The target, a DUF2188 domain-containing protein from Methylobacteriaceae: MKFTISANTPDGPVAFQTGSPEAALDRARILADEEAQEVRVTDMHGRVYETDAFDGCFVRSQASSRLDPEPSS

The starting binder, an antibody Fv: VH: EVQLVQSGAEVKKPGSSVKVSCKASGYEFDLFYYSWVRQAPGQGLEWMGEISGYKLKAYYAQKFQGRVTITADESTSTAYMELSSLRSEDTAVYYCARSNLVSRLFPYWGQGTLVTVSS VL: NFMLTQPHSVSESPGKTVTISCTRSSGSIDSKSLQWYQQRPGSAPTTVIYRGSKRPSGVPDRFSGSIDSSSNSASLTISGLKTEDEADYYCQSYDSSLRVAVFGGGTKLTVL

Predicted complex (target, then binder):
């Protein structure tokens, strides 16, 4: 599983790669907290997510896709 | 936890070089910039340059261009600063610091490395 | 490149208010990259203000920062001064077009 985390900074565009949705979310939140522009997560199929959508689709959704009760939060 | 641990104090002769290391832990090295800042006894903070953890590209303050080399080894999460042609005026504490991408705030600093240049 | 100019020293009595200035020599001062650090003897600097006016968690609200565009300067204000506030204070800015970080010369605060 491969994710690309991208954003625009005053020094130009940045892009990072990681192998887990949790690490991707952590990177995306750090960039957003720094007010980087256009913070995006892209999956290995080229689908693009905003940080909140990525959290919902991959981090919390992966917990529920095992048919366990999803954590409230 | 984020830690920046620097190599120990050094005593050097004029004309020699020094290489200080800064080991980052507790966070992924490639997300940040790593800056070197020195402070001579009784003096202020002086920015020397920075290196990107993900592109490993260094940028230098003009005063140090040609004498300082900043490098990093991503596999060991370690940044390095080498200062050549040392003079007594280079006696200082040398800090590494992790830089934020946008503001270049330095929220994390190493403990400092005293480099003493004497004959 | 540019300079950040601070007063060399300031002093004030406990309980009073002090303001430390930081003036940029060329180009416009940028609140999004203007930080203040406190440094006590023998220690690395610590952040008291970032992005011109924001406080990190754990920094008392008696520390405040502001930007004055007309004088091209920033200010660190410490109210209700305590003896533990005695330290050196540095402003710092980064200019992305020049690719340079600059520290001010530092201000020694004495609490008498």
């Amino acid at each position: 599983m491969k994710f690309t985390i991208s954003a625009n900074t005053p020094d130009g565009p940045v892009a990072f790669q990681t192998g887990s949705p949790e690490a991707a979310l952590d990177r995306a939140r750090i960039l957003a907290d720094e007010e980087a522009q256009e913070v995006r997560v892209t999956d290995m199929h080229g689908r693009v997510y905003e940080t909140d959508a990525f959290d919902g689709c991959f981090v919390r959704s992966q917990a529920s896709s095992r048919l366990d009760p999803e954590p409230s939060s | 936890e984020v830690q920046l641990v620097q190599s120990g104090a050094e005593v050097k002769k004029p004309g020699s070089s020094v290489k200080v290391s800064c080991k980052a832990s507790g966070y992924e090295f490639d997300l940040f910039y790593y800056s070197w800042v020195r402070q001579a006894p009784g003096q202020g903070l002086e920015w020397m340059g920075e290196i990107s953890g993900y592109k490993l590209k260094a940028y230098y303050a003009q005063k140090f261009q040609g004498r300082v080399t900043i490098t990093a080894d991503e596999s060991t999460s370690t940044a390095y600063m080498e200062l050549s042609s040392l003079r007594s005026e280079d006696t200082a504490v040398y800090y590494c610091a992790r830089s934020n991408l946008v503001s270049r705030l330095f929220p994390y600093w190493g403990q400092g490395t005293l480099v003493t240049v004497s004959s | 490149n540019f300079m950040l100019t601070q007063p060399h020293s300031v002093s004030e009595s406990p309980g009073k208010t002090v303001t430390i200035s930081c003036t940029r020599s060329s180009g416009s001062i940028d609140s999004k990259s203007l930080q203040w650090y406190q440094q006590r003897p023998g220690s690395a600097p610590t952040t008291v203000i970032y992005r011109g006016s924001k406080r990190p968690s754990g920094v008392p609200d008696r520390f405040s920062g502001s930007i004055d565009s007309s004088s091209n300067s920033a200010s660190l204000t410490i109210s209700g001064l305590k003896t533990e506030d005695e330290a050196d204070y540095y402003c710092q800015s980064y200019d992305s077009s020049l690719r340079v970080a600059v520290f001010g010369g530092g201000t020694k605060l004495t609490v008498l």

The site spans a target strand (Pro13 to Thr18), a helix (Asp26 to Glu34) and neighbouring loops. Target Phe16, Ile30 and Leu31 offer hydrophobic surface near Arg27, while Asp11, Asp33, Glu34 and Glu35 supply negative charge. Numbering is sequential along each chain, not by an antibody scheme.

Every structure and binding effect here is computed, not measured. Each design is built on and compared with the running best, initially the starting binder.

After light-chain Ser96→Ala, is the antibody predicted to bind more or less avidly? Apparently neither. In CDR-L3, serine only grazes target Pro10 and Asp11, while alanine rests against Pro10. That small nonpolar contact seems to add little, and the substitution is not kept.

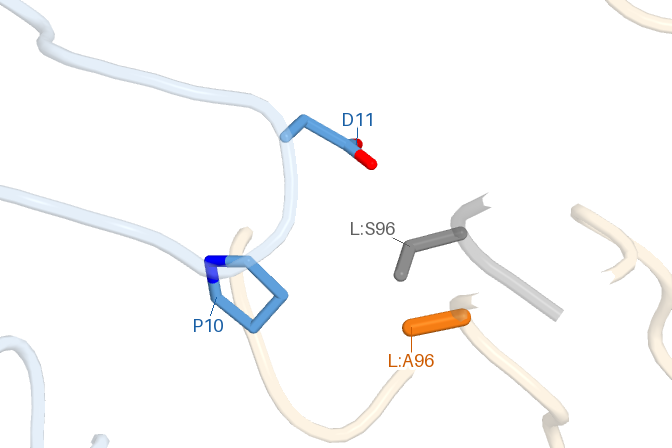
Light-chain Ser96→Ala near target Pro10 and Asp11, with the old side chain gray, the new one orange and target residues blue. In every panel, a dashed line is a polar contact in that particular model; a bond that most other predictions lack is treated as absent in the text.

How does heavy-chain Glu28→Pro alter recognition of the target? Predicted recognition is about the same, so glutamate stays. This CDR-H1 position gives up its salt bridge to target Arg27, but proline still lies against Arg27 and also reaches Ile30. The added packing may offset the lost charge pairing.

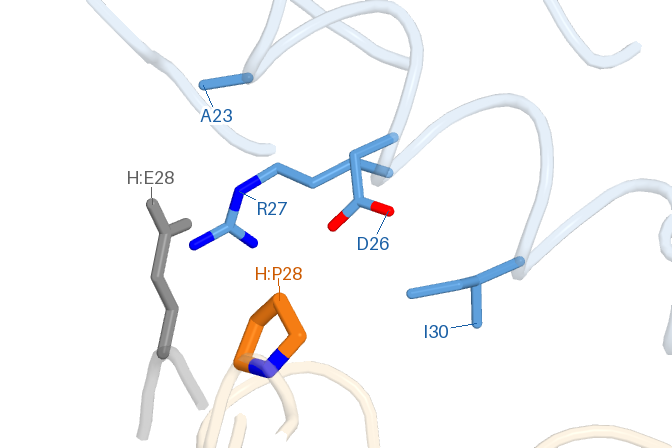
Heavy-chain Glu28→Pro near target Ala23, Asp26, Arg27 and Ile30.

Does heavy-chain Leu101→Ile reduce predicted affinity? No, it leaves it much as it is. In CDR-H3, leucine just brushes target Asp11, whereas isoleucine contacts Thr9 and hydrogen-bonds through its backbone to Glu34. These contacts bring no evident advantage, and leucine remains.

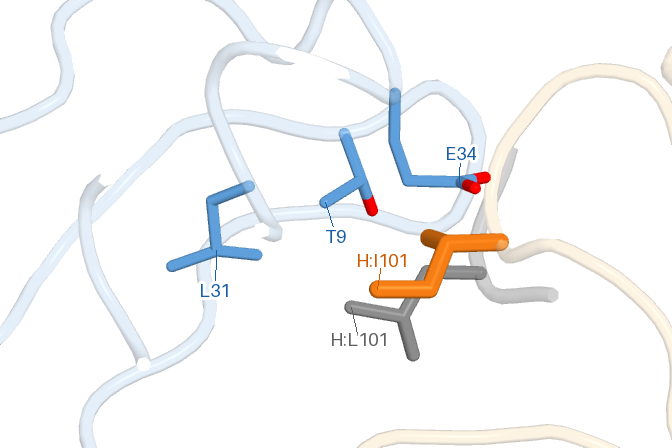
Heavy-chain Leu101→Ile beside target Thr9, Leu31 and Glu34.

After heavy-chain Val102→Asn, is modelled binding tighter or weaker? Weaker, it seems. This CDR-H3 valine sits against target Pro10 and Glu34, and the asparagine design cannot be placed reliably. A polar amide probably suits that close packing less well, and valine is retained.

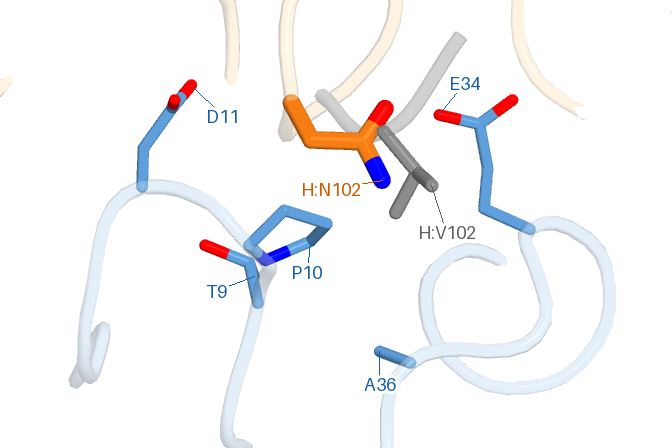
Heavy-chain Val102→Asn, laid onto the earlier design's pose, near target Pro10, Glu34 and Ala36.

How do heavy-chain Tyr54→Ile and Ser103→Arg together alter recognition? It is predicted to worsen, and both are dropped. Tyr54 in CDR-H2 covers target Val14 and Phe16, while Ser103 in CDR-H3 hardly reaches target Glu34. The new contacts are uncertain, so losing the ring, adding a long charged side chain, or both could be responsible.

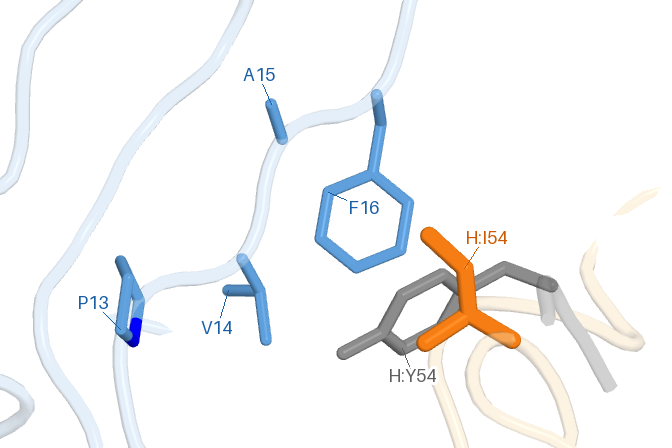
Heavy-chain Tyr54→Ile beside target Pro13, Val14, Ala15 and Phe16.

Does heavy-chain Val102→Phe reduce computed affinity? Yes, sharply, so valine stays. No dependable binding geometry emerges to replace valine's contacts with target Pro10 and Glu34. Since asparagine also fares poorly, the position appears to need a side chain that is both compact and nonpolar.

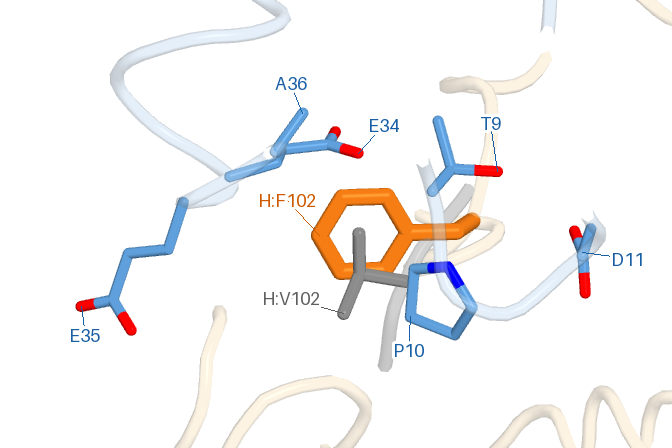
Heavy-chain Val102→Phe near target Pro10, Glu34 and Ala36.

After heavy-chain Glu28→Trp, is the antibody expected to bind more or less avidly? Binding looks unchanged, and the running best stands. Tryptophan trades the salt bridge for packing against target Ala23, Asp26 and Arg27. As with proline, this suggests that the position does not require a charge.

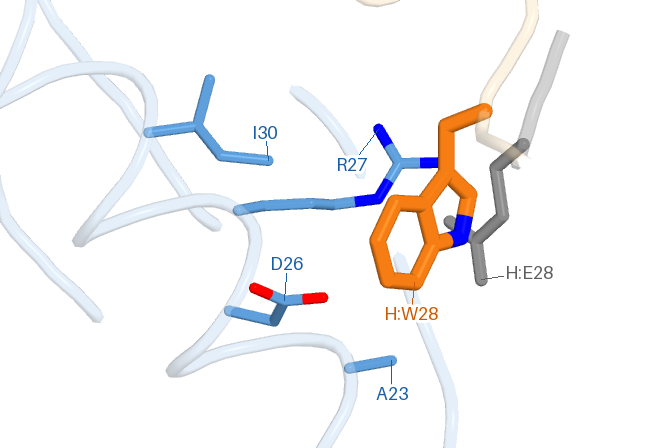
Heavy-chain Glu28→Trp beside target Ala23, Asp26, Arg27 and Ile30.

What do heavy-chain Tyr54→Asp and Asn100→Arg do to recognition? Modelled recognition worsens, and neither is kept. The pair removes the ring lying on target Val14 and Phe16, along with the CDR-H3 amide that hydrogen-bonds to target Glu34. The resulting arrangement is unclear. Both designs lacking heavy-chain Tyr54 suffer, which hints that it matters, though neither isolates it.

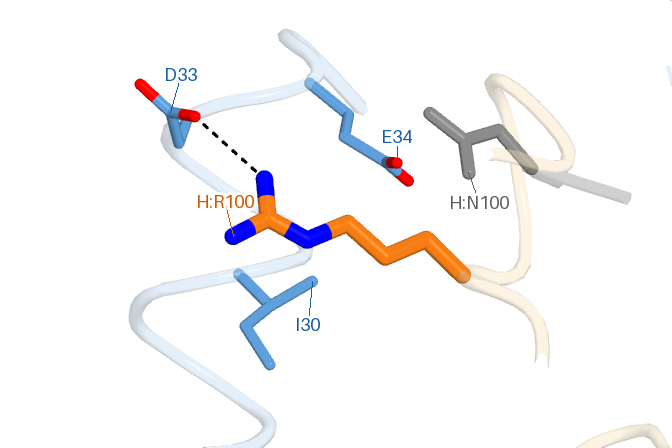
Heavy-chain Asn100→Arg near target Ile30, Asp33 and Glu34.

Does heavy-chain Asp30→Tyr lower predicted affinity? Yes, greatly, so aspartate remains. This CDR-H1 residue touches target Phe16 and forms a salt bridge with Arg27. The tyrosine design has no trustworthy placement, but extra bulk, lost charge or both are plausible causes.

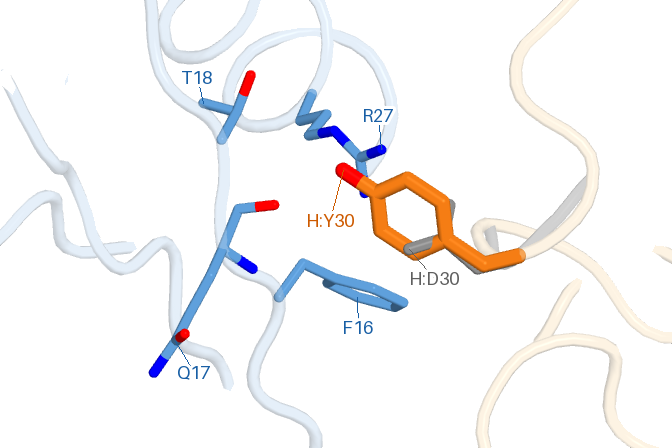
Heavy-chain Asp30→Tyr, laid onto the earlier design's pose, near target Phe16, Thr18 and Arg27.

After heavy-chain Leu101→Tyr and Arg104→Tyr, is computed binding stronger or weaker? Far weaker, it seems, and both are discarded. Leucine makes only a glancing contact with target Asp11, but arginine forms a salt bridge to it. Losing that bridge or crowding CDR-H3 with two rings could explain the result, although the new contacts are unresolved.

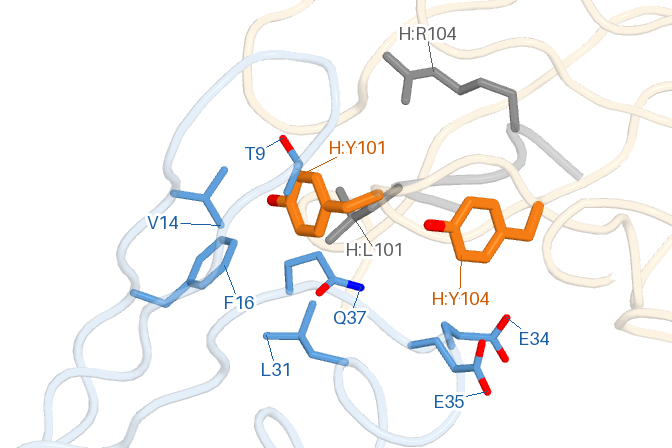
Heavy-chain Leu101→Tyr and Arg104→Tyr with target residues including Thr9, Val14, Phe16 and Glu34.

How does heavy-chain Leu31→Phe alter recognition? Predicted recognition improves greatly, and this design becomes the running best. In CDR-H1, leucine nestles against target Phe16, Arg27 and Ile30. Phenylalanine keeps those contacts and also reaches target Leu31, so the larger ring probably fills this hydrophobic patch more completely. Elsewhere, heavy-chain Tyr27 gains a hydrogen bond to target Asp26, and light-chain Tyr94 gains one to target Asp11.

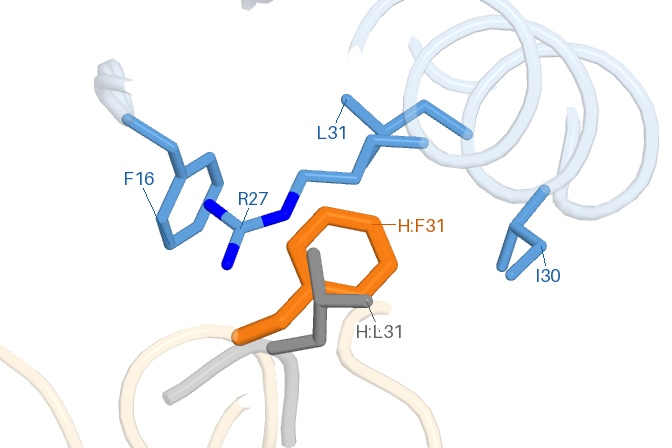
Heavy-chain Leu31→Phe among target Phe16, Arg27, Ile30 and Leu31.

Does heavy-chain Phe31→Glu reduce expected affinity? Yes, severely, so phenylalanine is carried forward. The ring's contacts with target Phe16, Arg27, Ile30 and Leu31 give way to a complex that cannot be modelled with confidence. Burying a carboxylate among mostly nonpolar neighbours is likely costly, even with an arginine nearby.

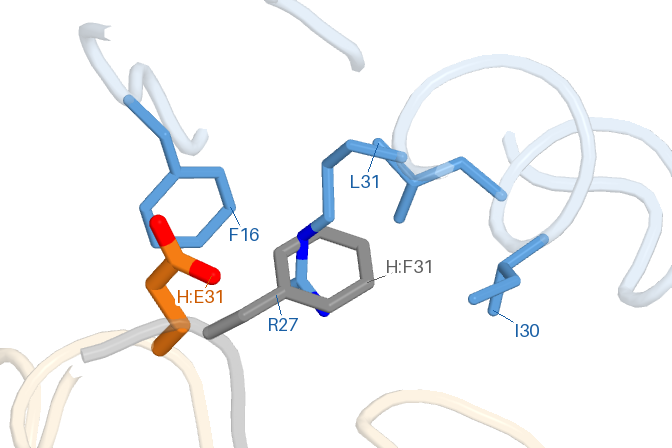
Heavy-chain Phe31→Glu among target Phe16, Arg27, Ile30 and Leu31.

After heavy-chain Ser99→Ala and Asn100→Thr, is the antibody predicted to bind more or less avidly? More avidly, it seems, and both join the running best. Position 99 makes no lasting target contact either way, and threonine touches and hydrogen-bonds to target Glu34 as asparagine does. Nearby, the heavy-chain Leu101 backbone gains a hydrogen bond to target Glu34, and heavy-chain Val102 reaches target Ala36. The pair may seat CDR-H3 better, but neither substitution can take the credit alone.

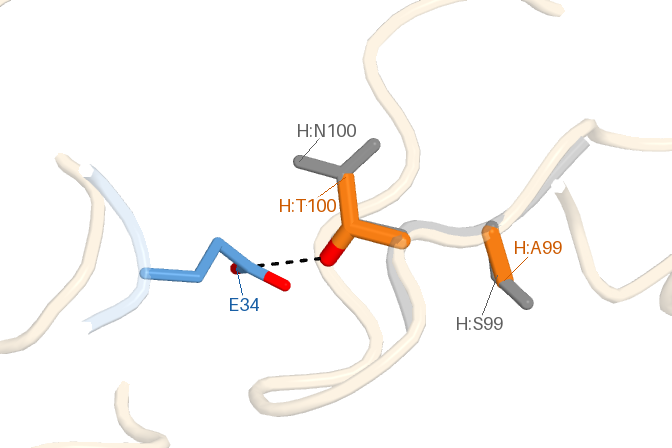
Heavy-chain Ser99→Ala and Asn100→Thr with target Glu34.

How do heavy-chain Tyr27→Asp and light-chain Arg51→His affect recognition? Computed recognition is essentially unchanged, and neither is adopted. In CDR-H1, tyrosine's hydrogen bond to target Asp26 and packing against Arg27 and Ile30 give way to a backbone hydrogen bond to Arg27. In CDR-L2, histidine still engages target Glu34 but loses arginine's salt bridge to Glu35. The contacts do not explain why these losses cost so little.

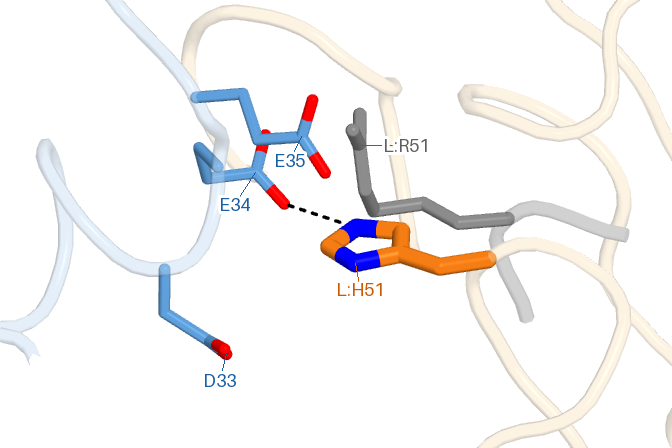
Light-chain Arg51→His beside target Asp33, Glu34 and Glu35.

Do heavy-chain Thr100→Glu and Leu105→Ala reduce modelled affinity? No, it stays about level, and the running best is unchanged. Glutamate replaces a hydrogen bond to target Glu34 with a close approach of like charges, while position 105 in CDR-H3 has no persistent target contact before or after. A new salt bridge from light-chain Arg51 to target Asp33 may offset the repulsion.

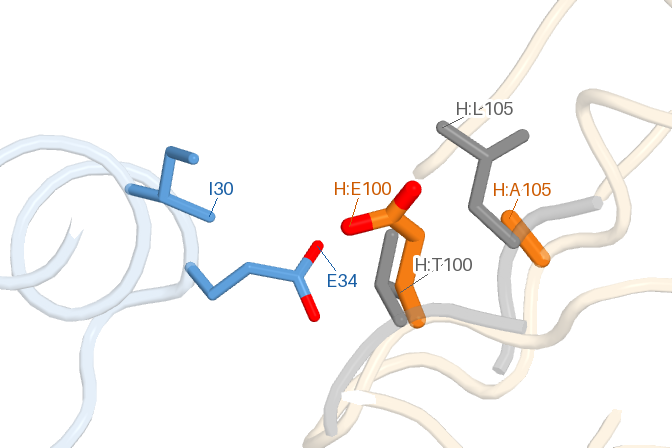
Heavy-chain Thr100→Glu and Leu105→Ala with target Ile30 and Glu34.

After heavy-chain Lys55→Tyr, is predicted binding tighter or weaker? Tighter, it seems, giving a new running best. In CDR-H2, lysine has no consistent target partner, whereas tyrosine lies against target Gly12 and hydrogen-bonds to the Pro13 backbone. Glycine leaves the main chain exposed, which probably suits a flat ring. Heavy-chain Tyr33 also gains a hydrogen bond to target Asp11, and heavy-chain Leu101 meets target Thr9 and Val14. These gains apparently outweigh losses that include the salt bridge from heavy-chain Asp30 to target Arg27.

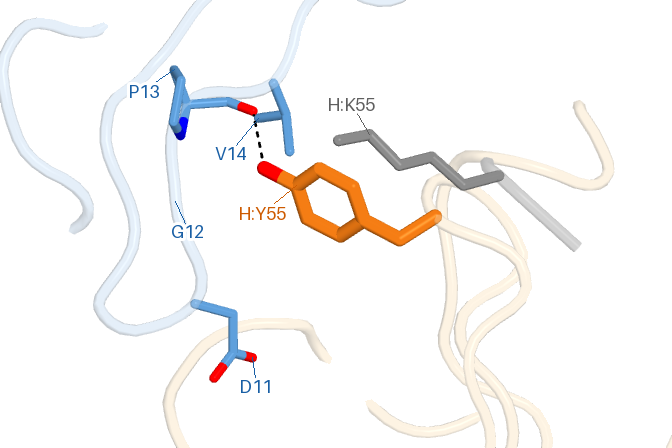
Heavy-chain Lys55→Tyr beside target Asp11, Gly12, Pro13 and Val14.

The best design overall carries heavy-chain Leu31→Phe, Lys55→Tyr, Ser99→Ala and Asn100→Thr. It is predicted to bind far better than the starting binder, through a confidently modelled interface.

Its sequence: VH: EVQLVQSGAEVKKPGSSVKVSCKASGYEFDFFYYSWVRQAPGQGLEWMGEISGYYLKAYYAQKFQGRVTITADESTSTAYMELSSLRSEDTAVYYCARATLVSRLFPYWGQGTLVTVSS VL: NFMLTQPHSVSESPGKTVTISCTRSSGSIDSKSLQWYQQRPGSAPTTVIYRGSKRPSGVPDRFSGSIDSSSNSASLTISGLKTEDEADYYCQSYDSSLRVAVFGGGTKLTVL

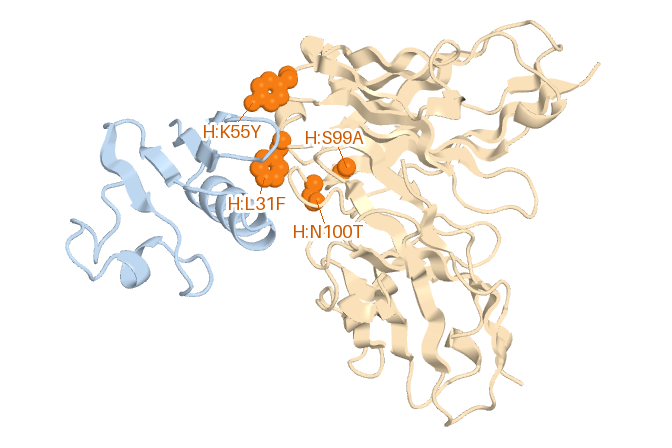
The whole final complex, with the target pale blue, the binder pale orange and side chains that differ from the start as orange spheres.

Against this target, the predictions favor aromatic side chains over the hydrophobic patch and strand. The clearest cases are heavy-chain Phe31, against target Phe16, Arg27, Ile30 and Leu31, and heavy-chain Tyr55, against target Gly12 and Pro13. They also favor a compact, nonpolar valine at heavy-chain 102 and a small aspartate at heavy-chain 30. Paired substitutions give less direct support to heavy-chain Tyr54, to Ala99 with Thr100, and to Arg104 opposite target Asp11. Light-chain Lys32, Arg51 and Lys54 complement target Asp33 and Glu35, though not every salt bridge appears essential, and heavy-chain 28 accepts very different side chains.

On the heavy chain, the predictions disfavor a negative charge at 31, a polar or bulky residue at 102, a large ring at 30, and tyrosines at 101 and 104 together.